Substitutions in a nanobody against an MPN domain-containing protein

The target is an MPN domain-containing protein from Chloroflexota, possibly just one domain of it: MSEIDNAFRNIVHKKIIYTVIMKIIIPRLIISKLIEHSLIEDPKECCGYLMGKENEVESIFNCKNIHESPVKRYSVDPLDQISAEKYADENKLDVIAIYHSHTLSQAYPSPTDVSNAVESGWTQPIYVLISLVEKTRPIIRAFNISEDKSVEEVIIEHDGEAYISPTENS

The starting nanobody, numbered sequentially rather than by an antibody scheme: QVQLVETGGGLVQPGGSLKLSCAASGSISNIVLMGWYRQAPGKQRELVATMYTDGSTYSEDSVKGRFTISRDNAKNTVYLQMNSLKPEDTAVYYCNAWVGGAPSIQYWGQGTQVTVSS

This is the structural model for those sequences.
């Protein structure tokens, strides 16, 4: 194997090591509104949109869930979808994420969530899920869903301080 | 795919009545909303009346009391009964259906002309 071939292998390996991790920035006040919406609708699933620019969320748009079985499934009310699109256009915002809650299951896309995302062609936005398995400890996770039905987790960052070590004394 | 076929348009005198029909076919099991829009010449398309699968309805204020939306589940057909028609109701009327999802996906019929004139 030539020295040139070895250099290519090292370059490719370094590129793999530096894979960019996707992340979404959600301000704490919007995180609180996500939790509020999920708890108000519980035991029904809530849904809506997160809007902003690039990967930074600036606002939330709550939608009605009009699915006939709303405890386990959701469908965005088409009239709310129209209003959300109008709101985004008027404020020069993009839809960064779509969110919904799971009232009795984990914060992870179900097979139905994945199939719906792919079949609708709506795979560009981030999917934010709120789990209410523990009602006083909501879990919020975010995912990319790709056209091949693969699911990759997206890091959620907020506008607060980074992790603070536990207090050791007092 | 959902296909929508409108019938029942035509010419009617002021104060008259028409009944529009919209039959849905294709992959209709996930339709969550069906209804009617209209577009007058030189104007934007506007919602007239719509019905959710649970039977609840919404109608624009200008047609409340005159237009009634109804549904025949066996035929997958939605109707718009238009009474006390006025010249300003003249427009192309479009059937619209939404398949539920996130996002929901809409489908349109070809439209049917309603003309109210003496």
């Amino acid at each position: 194997m030539s020295e040139i071939d070895n250099a290519f292998r090292n370059i490719v390996h370094k590129k793999i090591i530096y894979t960019v991790i996707m992340k979404i920035i959600i301000p704490r006040l919007i995180i609180s509104k996500l939790i509020e919406h999920s708890l108000i609708e519980d035991p029904k699933e809530c849904c809506g949109y997160l809007m902003g620019k690039e990967n930074e969320v600036e606002s939330i748009f709550n939608c009605k869930n009009i699915h006939e079985s709303p405890v386990k499934r959701y469908s965005v009310d088409p009239l709310d979808q129209i209003s959300a699109e109008k709101y985004a256009d008027e404020n020069k915002l993009d839809v960064i994420a779509i969110y919904h809650s799971h009232t009795l299951s984990q914060a992870y896309p179900s097979p139905t969530d994945v199939s719906n995302a792919v079949e609708s062609g709506w795979t560009q936005p981030i999917y934010v899920l709120i789990s209410l398995v523990e009602k006083t400890r909501p879990i919020i996770r975010a995912f990319n869903i790709s056209e091949d039905k693969s699911v990759e987790e997206v890091i959620i960052e907020h506008d607060g301080e980074a992790y603070i070590s536990p207090t050791e004394n007092s | 795919q959902v296909q929508l076929v409108e019938t029942g348009g035509g010419l009617v005198q002021p104060g008259g009545s028409l009944k529009l029909s919209c039959a849905a076919s294709g992959s209709i099991s996930n339709i969550v909303l069906m209804g009617w829009y209209r577009q007058a010449p030189g104007k934007q398309r506007e919602l007239v009346a719509t019905m959710y699968t649970d039977g609840s309805t919404y109608s624009e204020d200008s047609v409340k009391g005159r237009f009634t939306i109804s549904r025949d589940n066996a035929k997958n057909t939605v109707y718009l009964q238009m009474n006390s028609l006025k010249p300003e109701d003249t427009a192309v009327y479009y059937c619209n259906a939404w398949v539920g999802g996130a996002p929901s996906i809409q489908y349109w019929g070809q439209g049917t002309q309603v003309t109210v004139s003496s």

Every structure and outcome here reflects a computed view of the interface, and none comes from a laboratory measurement.

How do Gly101→Asp and Ala102→Gly, in the binder's CDR3 loop, affect recognition of the target? Predicted recognition improves on the start, making this variant the current lead. The pose shifts, and the backbone hydrogen bond to target Val76 passes from binder position 101 to Gly102, which also pairs with target Tyr74, where alanine only packed. Asp101 hydrogen-bonds to target His67 and Ser75. Glycine's flexibility may ease the backbone pairing, though either substitution could explain the gain.

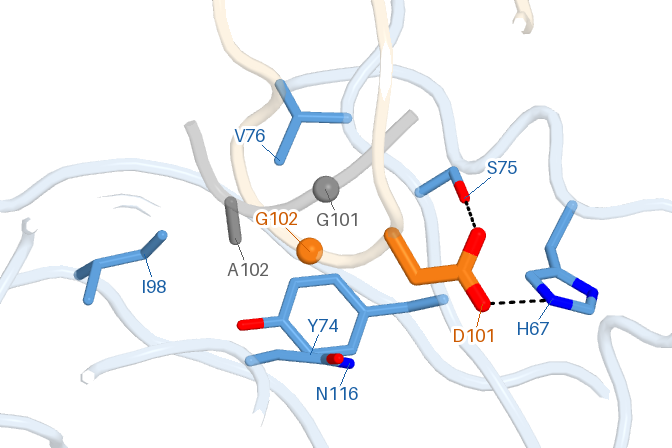
Gly101→Asp and Ala102→Gly near target His67, Tyr74, Ser75 and Val76, with old side chains gray, new ones orange and target residues blue. These views use one predicted model apiece and draw its polar contacts as dashes; the text follows the consensus of the predictions, so the two can differ.

Would Trp98→Phe, also in CDR3, hurt how the binder sticks? No, it is predicted to help, and it is kept. The smaller ring still rests on Pro78 and Ile82 in a target helix, giving up Gln81, while binder Pro103 gains contact with target Val76. Phenylalanine seems sufficient for this hydrophobic patch and may let the loop settle better.

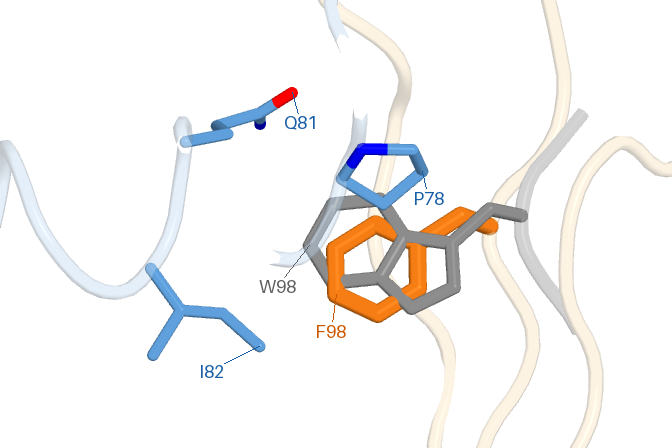
Trp98→Phe beside target Pro78, Gln81 and Ile82.

Is a variant with Leu33→Lys in CDR1 and Gly102→Ser, Ser104→Val and Ile105→Leu in CDR3 stronger or weaker than the current lead? Far weaker, by prediction, with no reliable placement on the target. In the lead, Leu33 covers target Pro78 and Leu79, a nonpolar surface that probably suits lysine poorly, and Ser104 hydrogen-bonds to target Gln81. The individual effects cannot be separated.

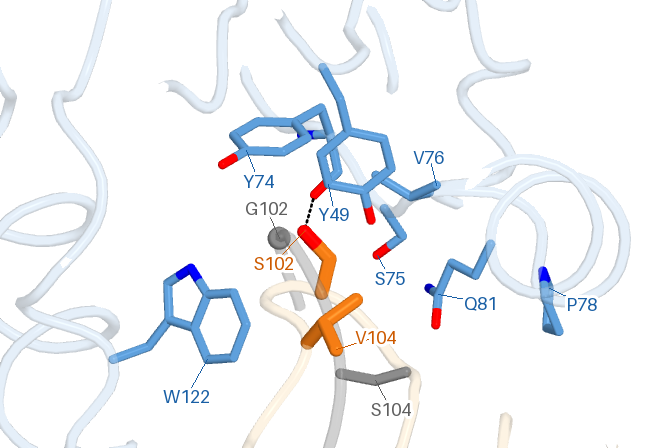
Gly102→Ser and Ser104→Val near target Tyr74, Val76 and Gln81.

Compared with the current lead, do Gly100→Glu and Ile105→Arg in CDR3 improve binding? No, predicted binding declines sharply. Arg105 keeps isoleucine's contact with target Ser120 and adds a salt bridge to Glu119. Where glycine only grazed target Ser75, Glu100 reaches target His67 and the backbone of Glu68, bringing like charges together. Binder Asp101 also loses its hydrogen bond to that histidine. These costs may outweigh the salt bridge.

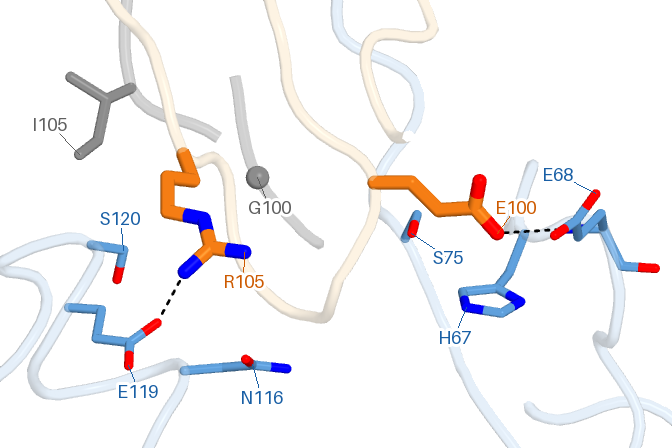
Gly100→Glu and Ile105→Arg with target His67, Glu68, Glu119 and Ser120.

What do Gly100→Glu and Asp101→Tyr do to recognition? It improves in the prediction, and both carry forward. Tyr101 leaves aspartate's site at target His67 and Ser75 to lie against the target helix bearing Asn116, Glu119 and Ser120. Glu100 now rests on target Ser75. The same glutamate appears in the previous round, so its value may depend on its neighbours, here a broad ring in place of another acid.

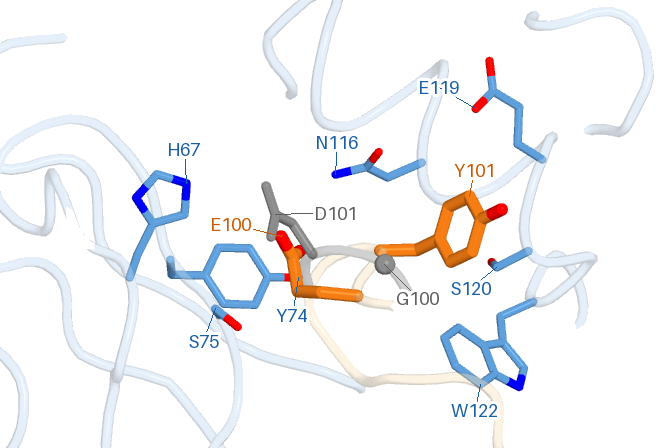
Gly100→Glu and Asp101→Tyr with target Ser75, Asn116, Glu119 and Ser120.

Would Phe98→Tyr, Glu100→Gly, Tyr101→Gly and Gly102→Pro hurt the binder's grip? Yes, they are predicted to hurt badly. Tyr98 preserves the packing on target Pro78 and Ile82, but neither new glycine holds a lasting contact, and the pose moves. Proline has no backbone NH to donate, which fits Pro102 losing the hydrogen bond to target Val76 and merely leaning on Tyr74.

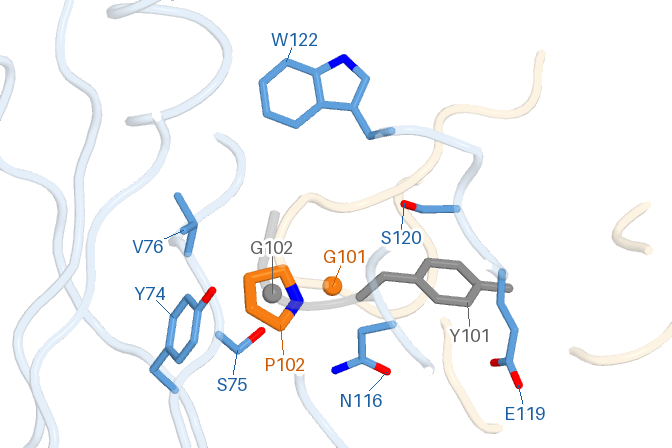
Tyr101→Gly and Gly102→Pro near target Tyr74, Val76 and Asn116.

Which describes the variant with Ile28→Val in CDR1 and Tyr52→Arg in CDR2, a stronger binder or a weaker one? A much weaker one, as modelled. Binder position 28 makes no stable contact either way. Tyr52 lies against target Ile66, Asp77 and Leu79 and hydrogen-bonds to the aspartate, whereas arginine offers only a salt bridge to it. The lost packing may matter in this setting.

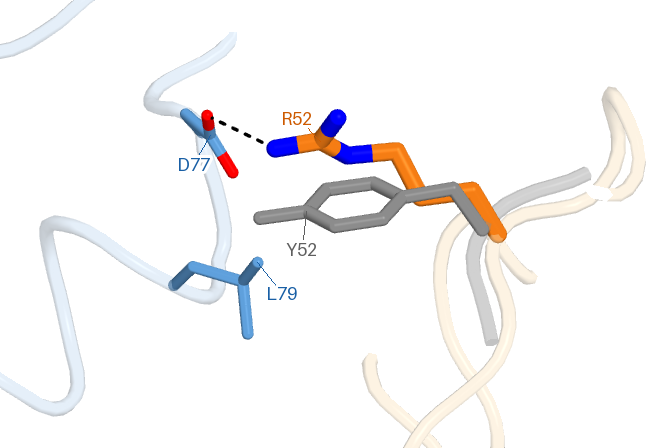
Tyr52→Arg near target Asp77 and Leu79, with the old binder laid onto the new pose.

Does Ile105→Arg alone improve on the current lead? No, computed binding declines. Arginine keeps the contact with target Ser120 and hydrogen-bonds to the backbone of Glu119, but gives up isoleucine's packing on target Trp122. Binder Leu33 also slips off target Leu79. In this lead, the polar gain apparently does not repay the nonpolar losses.

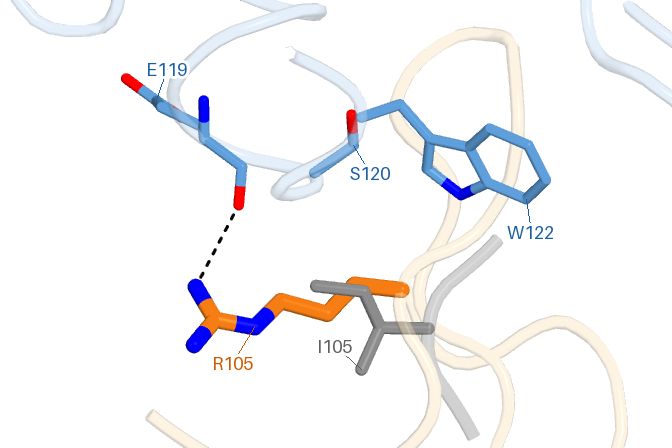
Ile105→Arg beside target Glu119, Ser120 and Trp122.

How does recognition respond to Ser104→Val and Ile105→Glu? It is predicted to suffer greatly. Val104 retains the backbone hydrogen bond to target Gln81 and adds packing there and on Pro78. Glu105 trades packing on target Ser120 and Trp122 for a hydrogen bond to the tryptophan. Binder Pro103 loses target Tyr49 and Val76, suggesting a less well seated loop.

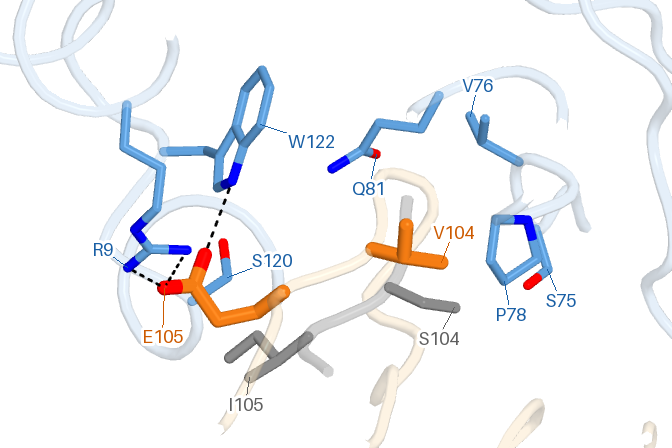
Ser104→Val and Ile105→Glu with target Pro78, Gln81, Ser120 and Trp122.

Would Tyr52→Arg and Asp54→Ser, both in CDR2, hurt binding? Yes, they are expected to. Binder position 54 has no lasting contact before or after. Arg52 forms a salt bridge with target Asp77 and keeps Leu79, but loses tyrosine's contact with Ile66. It also sits near target Lys64, where repulsion may offset some of the attraction.

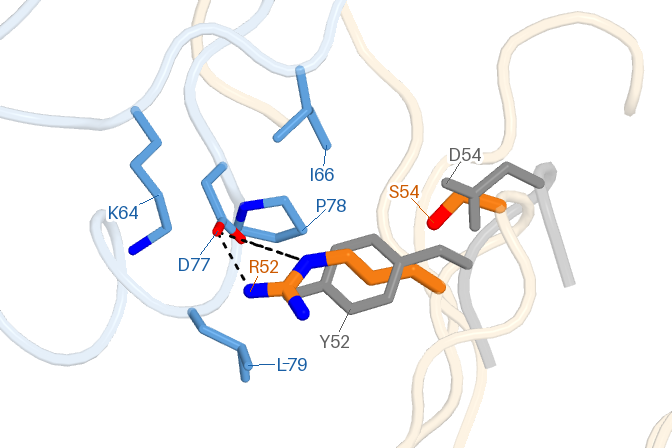
Tyr52→Arg and Asp54→Ser with target Lys64, Ile66, Asp77 and Leu79.

Do Ile28→Thr, Phe98→Tyr, Tyr101→Gly and Ser104→Ala make a stronger or a weaker binder? The prediction is a far weaker one. Contacts at binder positions 28 and 98 are unchanged, and Ala104 adds packing on target Pro78. But the Tyr101 ring is gone from its target helix, and in a shifted pose Gly101 takes over Gly102's bond to target Val76. Losing that ring is a plausible cause.

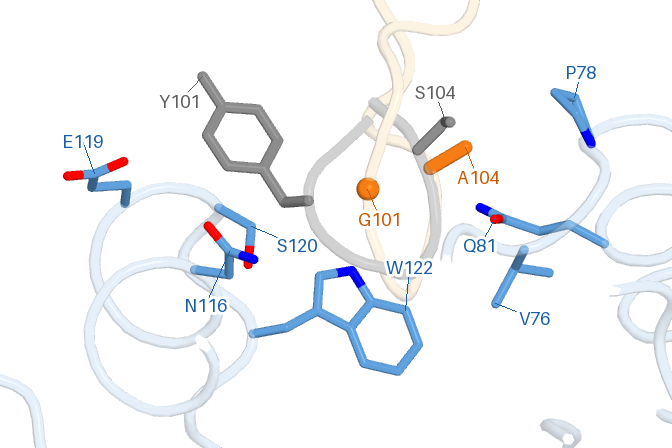
Tyr101→Gly and Ser104→Ala with target Val76, Pro78, Gln81 and Glu119.

Set against the current lead, does the version with Tyr101→Gly and Ser104→Tyr bind better? No, modelled binding falls steeply. Tyr104 adds packing on target Val76, Pro78 and Gln81, while Gly101 only brushes the helix that tyrosine covered. The binder shifts, losing contact between its Leu33 and target Leu79 and between its Tyr52 and target Ile66. Local gains seem to come at the wider interface's expense.

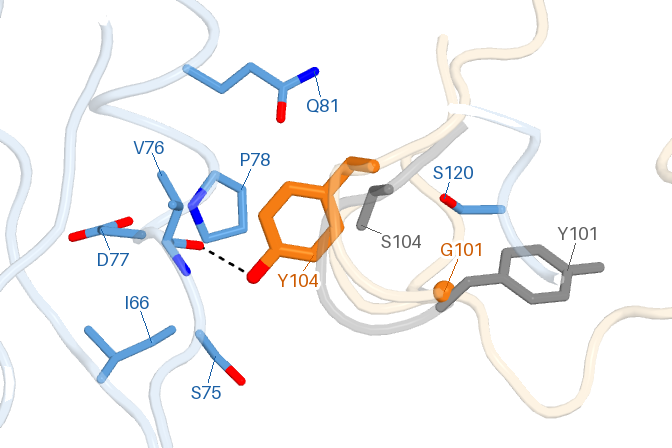
Tyr101→Gly and Ser104→Tyr near target Val76, Pro78 and Gln81, with the old binder laid onto the new pose.

What is the effect of Tyr101→Lys, Gly102→Pro, Ser104→Val and Gln106→Arg on recognition? It suffers heavily in the prediction. Lys101 forms a salt bridge with target Glu119, and Arg106 forms another with target Glu85, which glutamine hardly reached. Yet the pose moves, tyrosine's broad packing disappears, and the backbone bond to target Val76 passes to binder Pro103. Charge pairing apparently cannot make up for the rearranged CDR3.

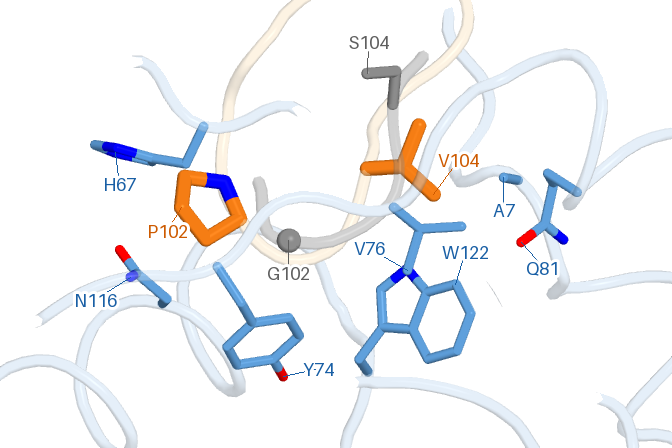
Gly102→Pro and Ser104→Val with target Tyr74, Val76, Gln81 and Trp122.

Would Val32→Ile in CDR1, Tyr52→Arg in CDR2, and Val99→Glu and Ile105→Arg in CDR3 hurt how the binder sticks? No, they are predicted to help, and this becomes the current lead. Ile32 touches target Pro78 as valine did, and binder position 99 still has no steady partner. Arg52 pairs with target Asp77 and rests on Leu79, while Arg105 again meets target Glu119 and Ser120.

The pose shifts, adding hydrogen bonds from the backbones of binder Tyr101 and Ser104 to target Ser75 and Trp122, respectively. Both arginines appear in earlier losing variants, so the new pose may suit them better, but the contacts do not reveal which substitution makes the difference.

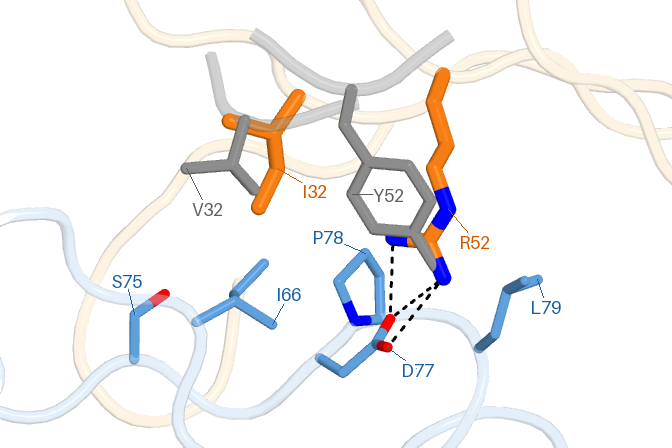
Val32→Ile and Tyr52→Arg with target Asp77, Pro78 and Leu79.

Is the binder stronger or weaker with Ile32→Phe, Phe98→Val, Gly102→Phe and Ser104→Ile? It is computed to be far weaker, with no dependable pose. The ring that lay on target Pro78, Gln81 and Ile82 is removed, and bulk arrives where the binder's backbone bonds to target Val76, Gln81 and Trp122. Lost packing and crowding are both possible.

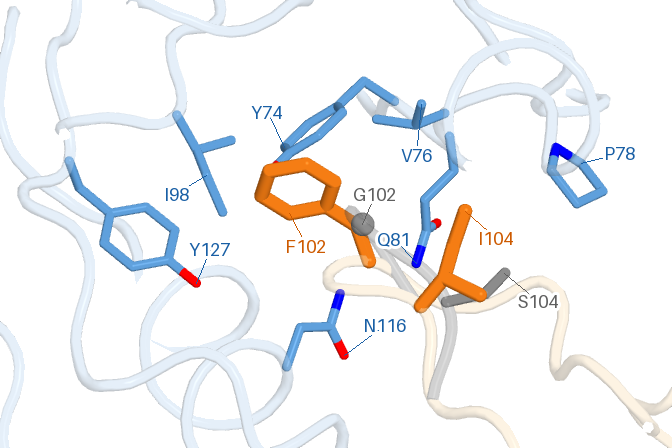
Gly102→Phe and Ser104→Ile near target Tyr74, Val76 and Gln81, with the variant laid onto the earlier design's pose.

Relative to the current lead, do Leu33→Ile and Gly102→Asp improve binding? No, predicted binding drops greatly, and the binder's placement becomes uncertain. Isoleucine branches closer to the backbone than leucine and may fit target Pro78 and Leu79 differently. Aspartate adds size and charge where glycine pairs with target Val76. Either could be responsible.

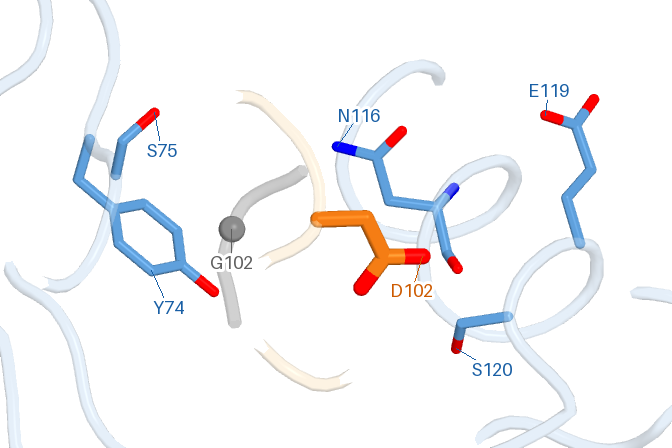
Gly102→Asp near target Tyr74, Ser75, Asn116 and Glu119.

How do Leu33→Asn and Ser104→Asp change recognition? It is expected to suffer severely, and no trustworthy pose emerges. Asparagine resembles leucine in size but is polar, probably a poor match for target Pro78 and Leu79. Aspartate may be costly to strip of water where serine sits close to target Gln81 and Trp122.

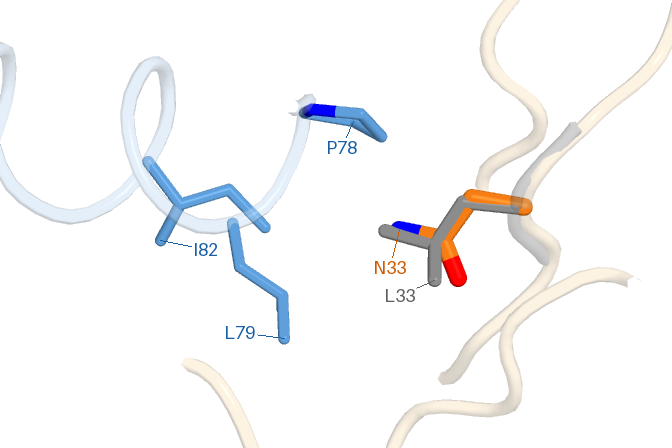
Leu33→Asn near target Pro78, Leu79 and Ile82, with the variant laid onto the earlier design's pose.

Would Leu33→His and Pro103→Lys hurt the binder's hold? Yes, the predicted harm is large, leaving no convincing arrangement to inspect. In the lead, Pro103 of CDR3 nestles among target Tyr74, Ile98 and Trp122, and Leu33 covers target Pro78 and Leu79. Both hydrophobic sites receive more polar residues, which may explain the loss.

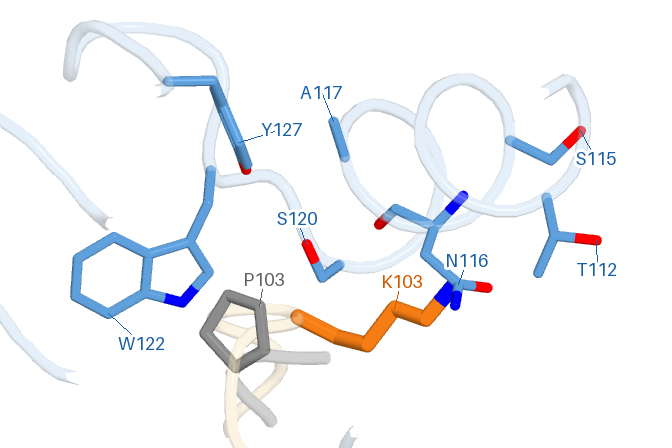
Pro103→Lys near target Asn116, Trp122 and Tyr127, with the variant laid onto the earlier design's pose.

The best design overall comes from the fourteenth round and is predicted to bind far better than the start. It carries Val32→Ile, Tyr52→Arg, Trp98→Phe, Val99→Glu, Gly100→Glu, Gly101→Tyr, Ala102→Gly and Ile105→Arg.

Its sequence is: QVQLVETGGGLVQPGGSLKLSCAASGSISNIILMGWYRQAPGKQRELVATMRTDGSTYSEDSVKGRFTISRDNAKNTVYLQMNSLKPEDTAVYYCNAFEEYGPSRQYWGQGTQVTVSS

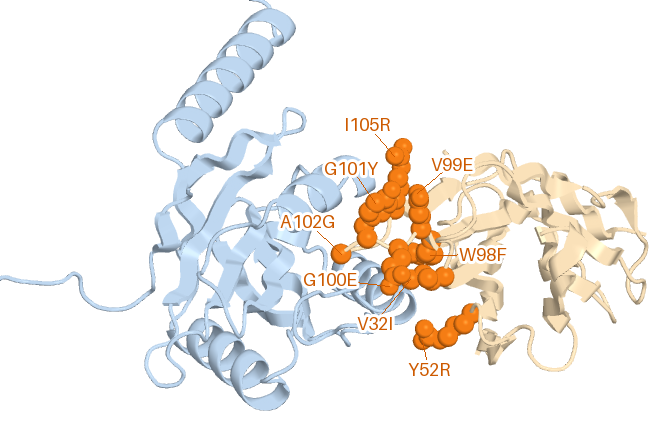
The final complex, with the target pale blue, the binder pale orange and side chains that differ from the start as orange spheres.

What does this target want from a binder? The predictions favor nonpolar cover for the target helix bearing Pro78, Leu79 and Ile82, supplied by binder Ile32, Leu33 and Phe98. Phenylalanine over tryptophan at 98 is the only gain isolated by a single substitution. Further along CDR3, they favor Glu100 against target Ser75, an aromatic Tyr101 across target Asn116, Glu119 and Ser120, and Pro103 among target Tyr74, Ile98 and Trp122. Small residues flank that proline, with Gly102 and Ser104 bonding through their backbones to target Val76 and Gln81. Arginines at binder positions 52 and 105, facing target Asp77 and Glu119, are favored only in combination with Ile32 and Glu99.

The predictions disfavor every variant that replaces binder Leu33, Tyr101, Gly102, Pro103 or Ser104, although each of those replacements comes with other substitutions. They argue for keeping polar groups off the hydrophobic patches, keeping bulk away from the backbone pairing, and not relying on a new salt bridge to repay lost packing.